# Fitting a Helical Minibinder to WhiE I

An arginine, with its long aliphatic stem and charged tip, sat beside a proline in a loop of the target, WhiE I from Streptomyces. A 64-residue minibinder with two helices was modelled against this loop and the neighbouring target helices. All structures and binding outcomes below were computed estimates, and none was measured.

Target sequence: MQRYAITFRVRPGTEEAVKELLMSYRPPKLHAADGTRLLGGSVFMKDGQIVRMIEIDGTLDGLIEHLSQDASIQEVERRLDEYLVEEDRRAADTPDGARAFFRRALMEHVTTRRAPDRAAAADGASS

Starting binder sequence: SYYDLDGYSRQELIELAEALAWNIENYEQRKANGELSGEAAKIGERRYREQLEEAREVLEKLRQ

The two are predicted to dock like this:
Amino acid sequence: MQRYAITFRVRPGTEEAVKELLMSYRPPKLHAADGTRLLGGSVFMKDGQIVRMIEIDGTLDGLIEHLSQDASIQEVERRLDEYLVEEDRRAADTPDGARAFFRRALMEHVTTRRAPDRAAAADGASS
Amino acid sequence: SYYDLDGYSRQELIELAEALAWNIENYEQRKANGELSGEAAKIGERRYREQLEEAREVLEKLRQ
């Protein structure tokens, strides 16, 4: 399982419209063409700065390709361009533009810490 | 419909229905709490109505 996050900023005064877009967009398919699976995610906002975290089982390239092709994601990204600060807007409303945006916005993964899974911890303890 | 539901497995249909229901319930809660005005309300109301119809279509497919 891998975790990725992107970050981008919206113009002042657009925060509530952006939250609504991010809460209401059509759900994407959870399986990418290369077999990558989308396992979950979260969206956070502070002072117009957004962090979108996505958990996957597969590859980053598979994730990026899936998001760039998915009609639901493309629709919400198109709407978001109206609210993004200029430097965070996609260069083009195309799969290439979507891929470039994702890679530019990508955050460095620093660390992950999880509480032990109760089922996995029980299996390990009861060997 | 927006979704090509014939291309969805039963598990995928269940996942889609759950995601749509989450969005619908979240919107209803926020509207009831008075949390929407202006452009956010326009966006949310349009998507809410669309997702109600989408959820109906998914649930009909699951009954088949």
């Amino acid at each position: 399982m891998q975790r990725y996050a992107i970050t981008f900023r919206v113009r002042p005064g657009t925060e509530e419209a952006v939250k609504e877009l991010l809460m209401s967009y059509r759900p994407p398919k959870l399986h990418a063409a290369d077999g990558t699976r989308l396992l979950g995610g979260s969206v956070f906002m502070k002072d117009g700065q957004i962090v979108r975290m996505i958990e996957i089982d597969g590859t980053l390239d598979g994730l990026i390709e899936h998001l760039s092709q998915d009609a639901s994601i493309q629709e919400v990204e198109r709407r978001l361009d109206e609210y993004l600060v200029e430097e965070d807007r996609r260069a083009a409303d195309t799969p290439d533009g979507a891929r470039a945006f994702f890679r530019r916005a990508l955050m460095e993964h620093v660390t992950t810490r999880r509480a032990p899974d109760r089922a996995a911890a029980a299996d390990g303890a009861s060997s | 419909s927006y979704y090509d539901l014939d291309g969805y497995s039963r598990q995928e249909l269940i996942e889609l229905a759950e995601a749509l229901a989450w969005n619908i319930e979240n919107y209803e809660q926020r509207k009831a709490n008075g949390e929407l005005s202006g452009e956010a309300a326009k966006i949310g109301e349009r998507r809410y109505r669309e997702q109600l119809e989408e959820a109906r279509e998914v649930l009909e497919k699951l009954r088949q």

That arginine, target R26, initially met binder Y2, Y3, R47, E50 and E54. Binder helix 1 covered target P27 with L16, A19 and L20, and reached target E20 with Y27 and R30. Each mutant was made from and compared with the incumbent, the best design so far. Mutations always refer to the binder.

## Around the target loop

The first mutant carried G7Y+Y8Q+Q51T, and its predicted affinity worsened. Binder Y8 had rested against target K29, which G7 only grazed, while binder Q51 had brushed target S24 and Y25. The mutant could not be placed reliably. Loss of the aromatic ring at position 8 was a plausible cause, though inseparable here from the other mutations.

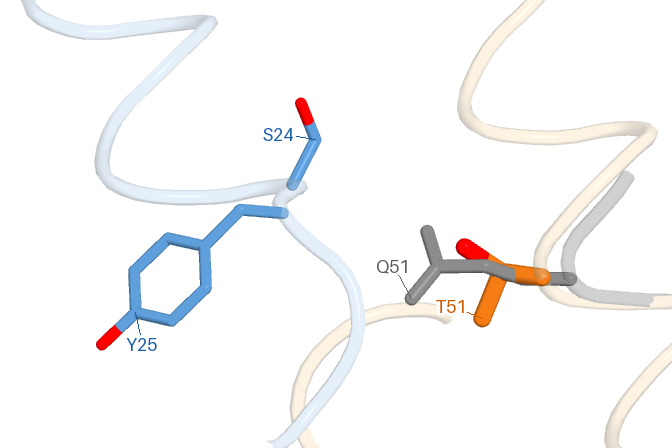
Q51T near target S24 and Y25, overlaid on the earlier pose, with the old side chain gray, the new one orange and target residues blue. In every panel, a dashed line is a polar contact in that particular model; only those that persist from model to model count as bonds in the text.

The bottom line on A19L+N23M+I43F was essentially unchanged predicted binding. Binder L19 still touched target P27, and the new methionine lay against target S24 and P27. The phenylalanine exchanged isoleucine's partners, target A17 and E20, for L21, S24, Y25 and R79. Elsewhere, binder Y2 and Y3 gained contacts while Y8, E15 and L16 lost them. Gains and losses apparently cancelled, and the starting design remained the incumbent.

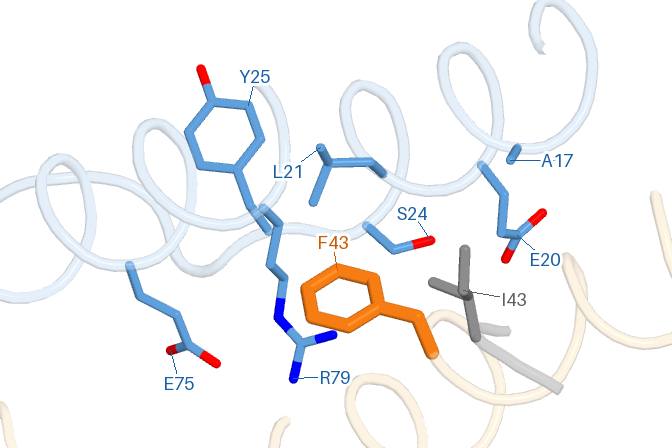
I43F among target A17, E20, L21, S24, Y25, E75 and R79.

For Y2S, the computed binding outlook was neutral. The tyrosine had leaned on target R26 and hydrogen-bonded to the backbone of target S72, whereas serine found no lasting partner. Binder E12 gained a salt bridge to target K29, perhaps compensating, although binder L20 left target P27 and binder E50 lost its bridge to target R26. The mutation was not retained.

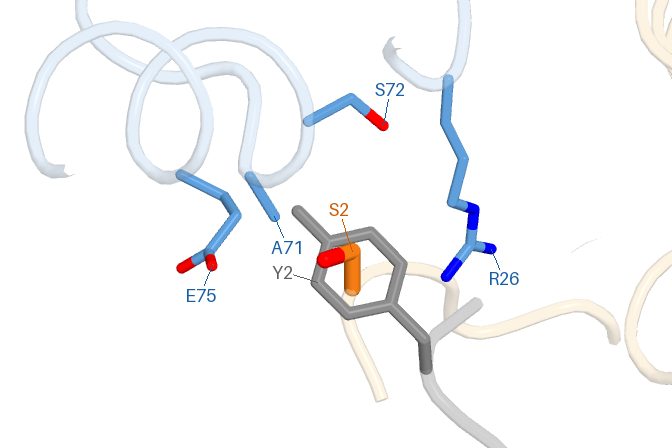
Y2S near target R26, A71, S72 and E75, with the old binder overlaid on the new pose.

With E54W, predicted affinity fell. The glutamate had lain along target R26 and paired with its charge. Tryptophan can stack on arginine but cannot form a salt bridge, and no dependable complex emerged. The acid's charge, its smaller size or both probably mattered.

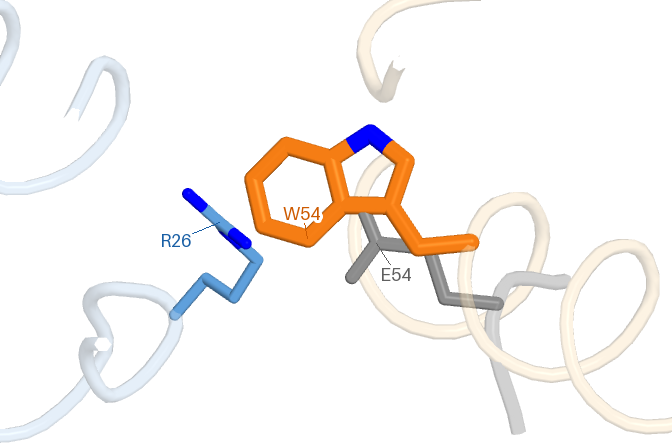
E54W beside target R26.

The verdict on L16A+I43L+E50Y was poorer predicted binding. The mutations shortened a side chain covering target P27, altered the branching of one touching target A17 and E20, and removed an acid paired with target R26. The mutant's placement was too uncertain to show which change was responsible.

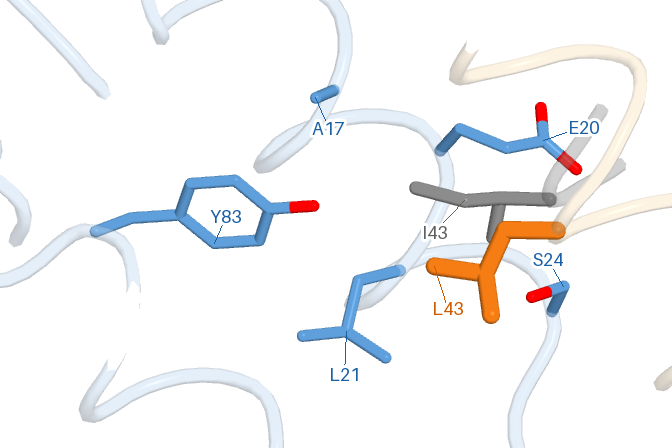
I43L among target A17, E20, L21, S24 and Y83.

## The flanks and centre of the site

R46E came next, and predicted affinity improved. The binder's arginine had stood close to target R79, positive charge against positive charge. Glutamate made no persistent contact in this model, so the gain most likely came from relieving repulsion. This mutant became the incumbent.

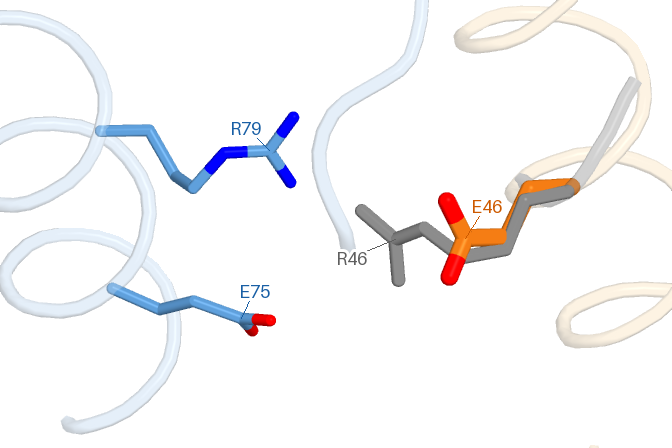
R46E near target E75 and R79.

The modelled binding outlook for Y8Q was negative. Tyrosine had offered a flat ring to the long side chain of target K29, and with glutamine the binder had no well-defined position. Tested alone, the mutation supported the inference that this ring helped seat the binder's N-terminal loop.

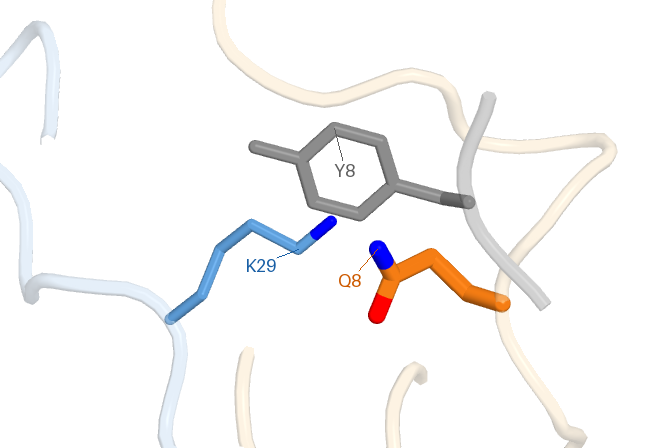
Y8Q beside target K29.

With N23M alone, predicted affinity was maintained. Asparagine had hydrogen-bonded to the backbone of target Y25, while methionine instead nestled against target S24 and P27, and binder L20 lost touch with that proline. Trading a polar contact for nonpolar ones seemed an even exchange, and the incumbent kept N23.

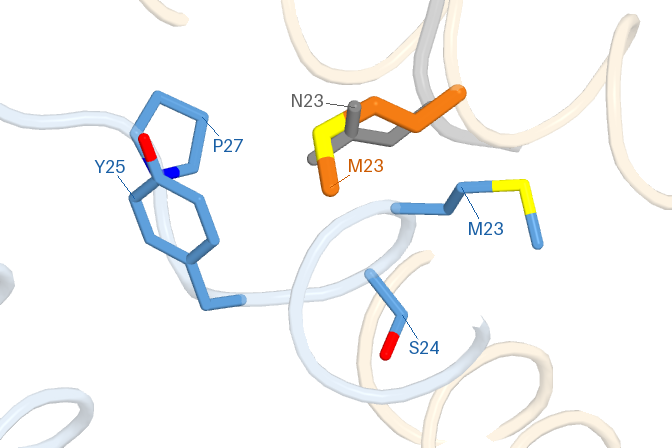
Binder mutation N23M near target M23, S24, Y25 and P27.

The bottom line on R47L was greatly improved predicted binding. The arginine had formed a salt bridge with target E75, but also sat near the positive charges of target R26 and R79. Leucine preserved the contact with target S24 without that conflict. In addition, binder R30 gained a hydrogen bond to target S24, binder E39 settled against target Y83, and binder E50 against target R26. A compact, uncharged side chain apparently suited this spot, even at the price of a salt bridge. R47L joined R46E in the incumbent.

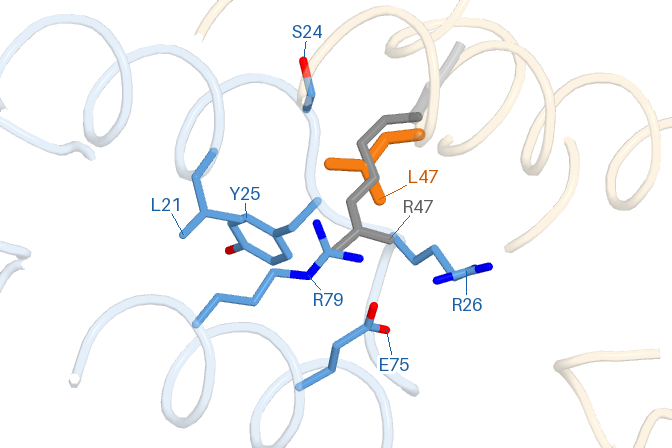
R47L among target L21, S24, Y25, R26, E75 and R79.

For L52R, the predicted binding outlook was unfavorable. Neither side chain consistently touched the target, yet the binder shifted, and its Y2 gave up hydrogen bonds to target A71, S72 and E75 for contacts with K29 and D70. Direct contacts at position 52 could not explain the result, but leucine may have supported the binder's own fold.

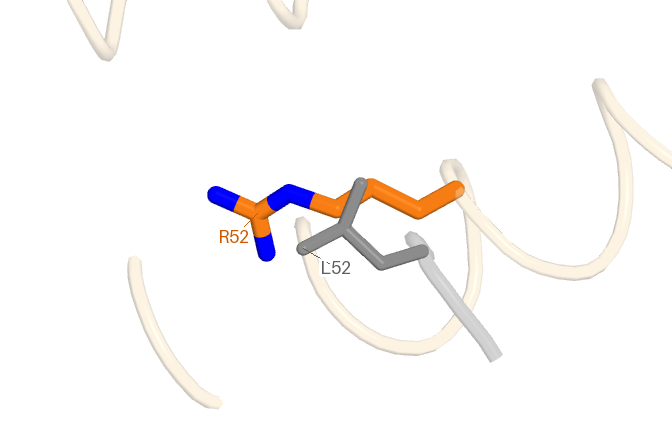
L52R, with no target residue close enough to be drawn.

## The face of helix 1

R30F was tried, and predicted affinity dropped sharply. Arginine had formed a salt bridge with target E20, lain against target M23 and hydrogen-bonded to target S24. Phenylalanine kept only the methionine contact. Binder A40 and G44 gained interactions, but Y2, G7 and L16 lost some. The site appeared to need arginine's charged, hydrogen-donating tip as well as its nonpolar stem.

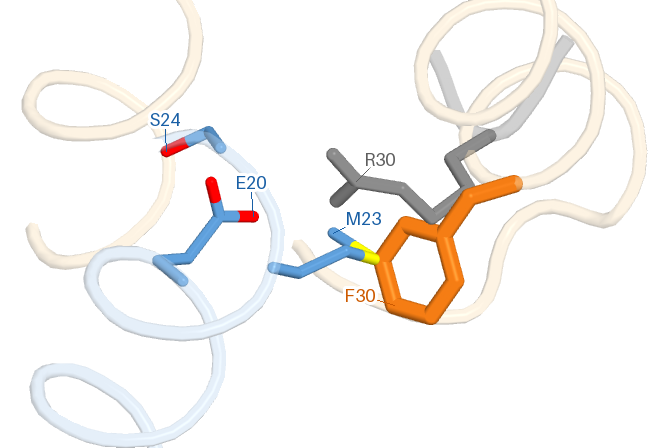
R30F beside target E20, M23 and S24.

The verdict on E12Q+E15P+Y27H was weaker modelled binding. Position 12 traded a salt bridge with target K29 for contact with target H31. Binder E15 had engaged target L30, H31 and R37, but proline merely skimmed L30, and histidine did not maintain the tyrosine's contact with target E20. Proline, lacking a backbone NH, may also have disturbed helix 1. Any of these changes could have contributed.

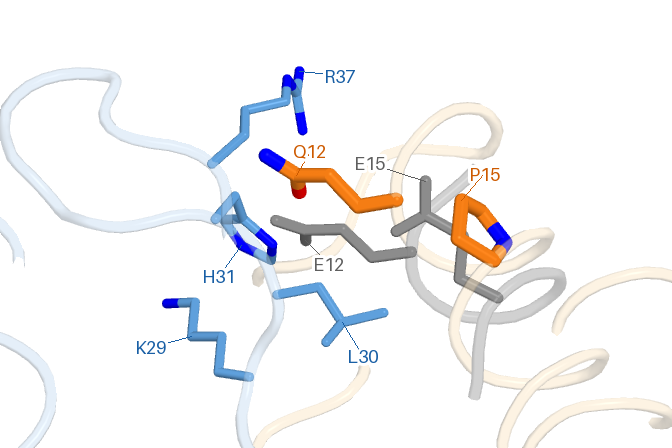
E15P and E12Q near target K29, L30, H31 and R37.

The computed binding outlook for I14E+A19G+L36A was positive. Position 14 had no regular target partner before or after, glycine loosened the contact with target P27, and alanine gave up leucine's faint touch on target E20. Binder E12 came to rest against target K29, while binder Y2 and G7 lost hydrogen bonds. These contacts did not explain the gain, and no single mutation could be credited. All three entered the incumbent.

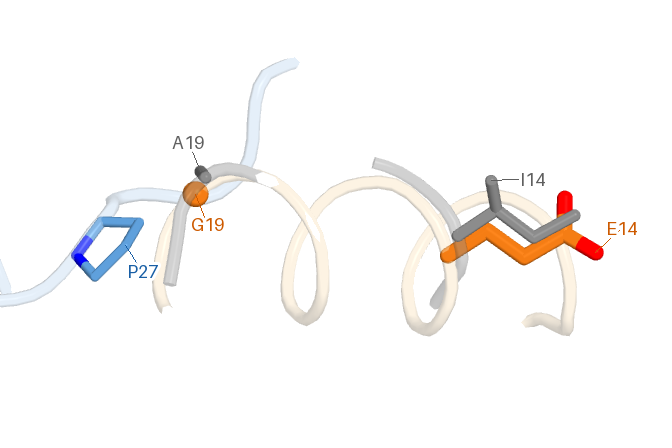
A19G and I14E, shown with target P27.

With Q11T+G19K+L20A, predicted affinity worsened greatly. Binder Q11 had grazed target H31, while binder L20 and, lightly, G19 had met target P27. No trustworthy arrangement was found for the mutant. Placing a charge beside the nonpolar proline ring while trimming its leucine cover was a plausible cause, although neither mutation was tested alone.

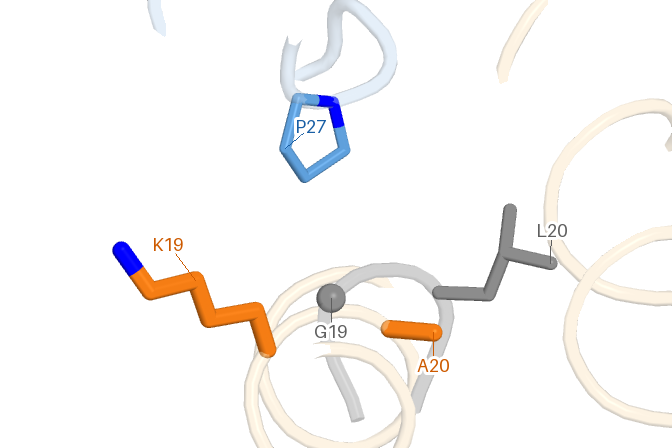
G19K and L20A beside target P27.

## The polar rim

The bottom line on E12D+E50R+Q51N was stronger predicted binding. Aspartate kept the contact with target K29 and added a salt bridge. Position 50 switched its charge pairing from target R26 to target E75, despite lying near target R79. Asparagine preserved glutamine's hydrogen bond to the backbone of target S24 but no longer pressed on target R26. Meanwhile, binder Y2 lost contacts, binder Y3 engaged target A71 and E75, and binder Y8 hydrogen-bonded to target R26. The new pairings may have helped, but the credit belonged to the set, which was carried forward.

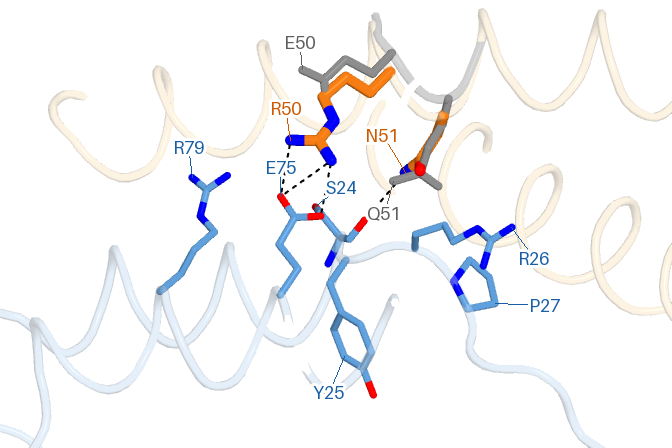
Q51N and E50R near target S24, Y25, R26, P27, E75 and R79.

For Q11T, the expected binding outlook was neutral. Glutamine had hydrogen-bonded to target H31, which the shorter threonine scarcely reached. That bond seemed dispensable, which suggested that G19K, L20A or both had caused the earlier steep decline. The incumbent was unchanged.

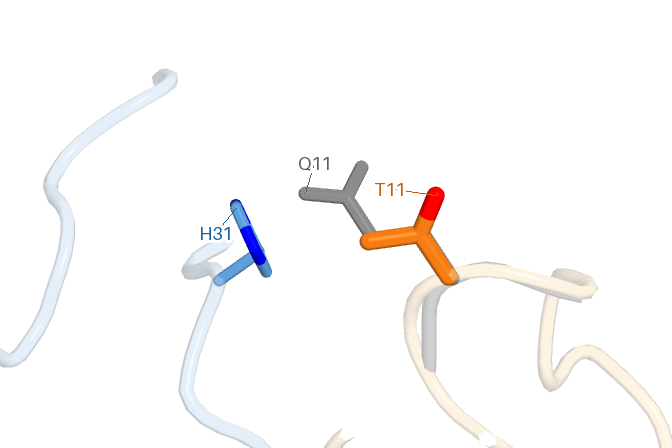
Q11T beside target H31.

## The whole interface

The best design carried E12D+I14E+A19G+L36A+R46E+R47L+E50R+Q51N. Its interface was modelled with confidence, and its predicted binding was far better than that of the starting design.

Final binder sequence: SYYDLDGYSRQDLEELAEGLAWNIENYEQRKANGEASGEAAKIGEELYRRNLEEAREVLEKLRQ

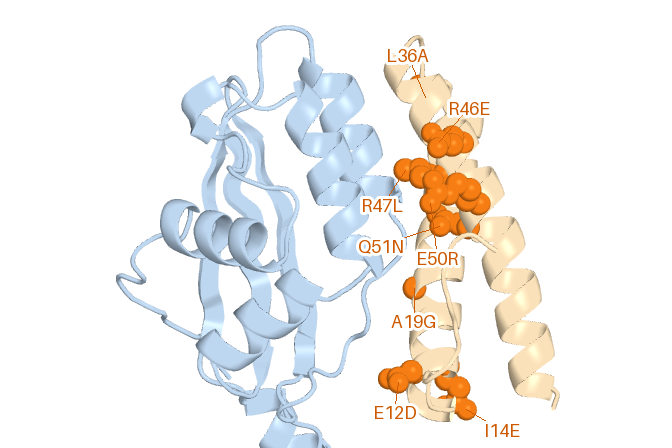
The final complex, with the target pale blue, the binder pale orange and side chains that differ from the start as orange spheres.

The predictions favored a binder that respected the target's arginines. Single mutations supported an acid at binder position 54 for target R26, an acid in place of arginine at 46 near target R79, and leucine at 47 against target L21 and S24. They also supported arginine at binder position 30 for target E20, M23 and S24, and tyrosine at 8 against target K29.

Combined mutations gave weaker evidence for leucines at binder positions 16 and 20 around target P27, acids at 12 and 15 facing target K29 and H31, and arginine at 50 paired with target E75. Binder positions 2, 11 and 23 tolerated the replacements tried. The predictions disfavored arginine at 46, 47 or 52, the aromatic replacements that removed salt bridges at 30 and 54, and, less certainly, proline within helix 1 or lysine beside target P27.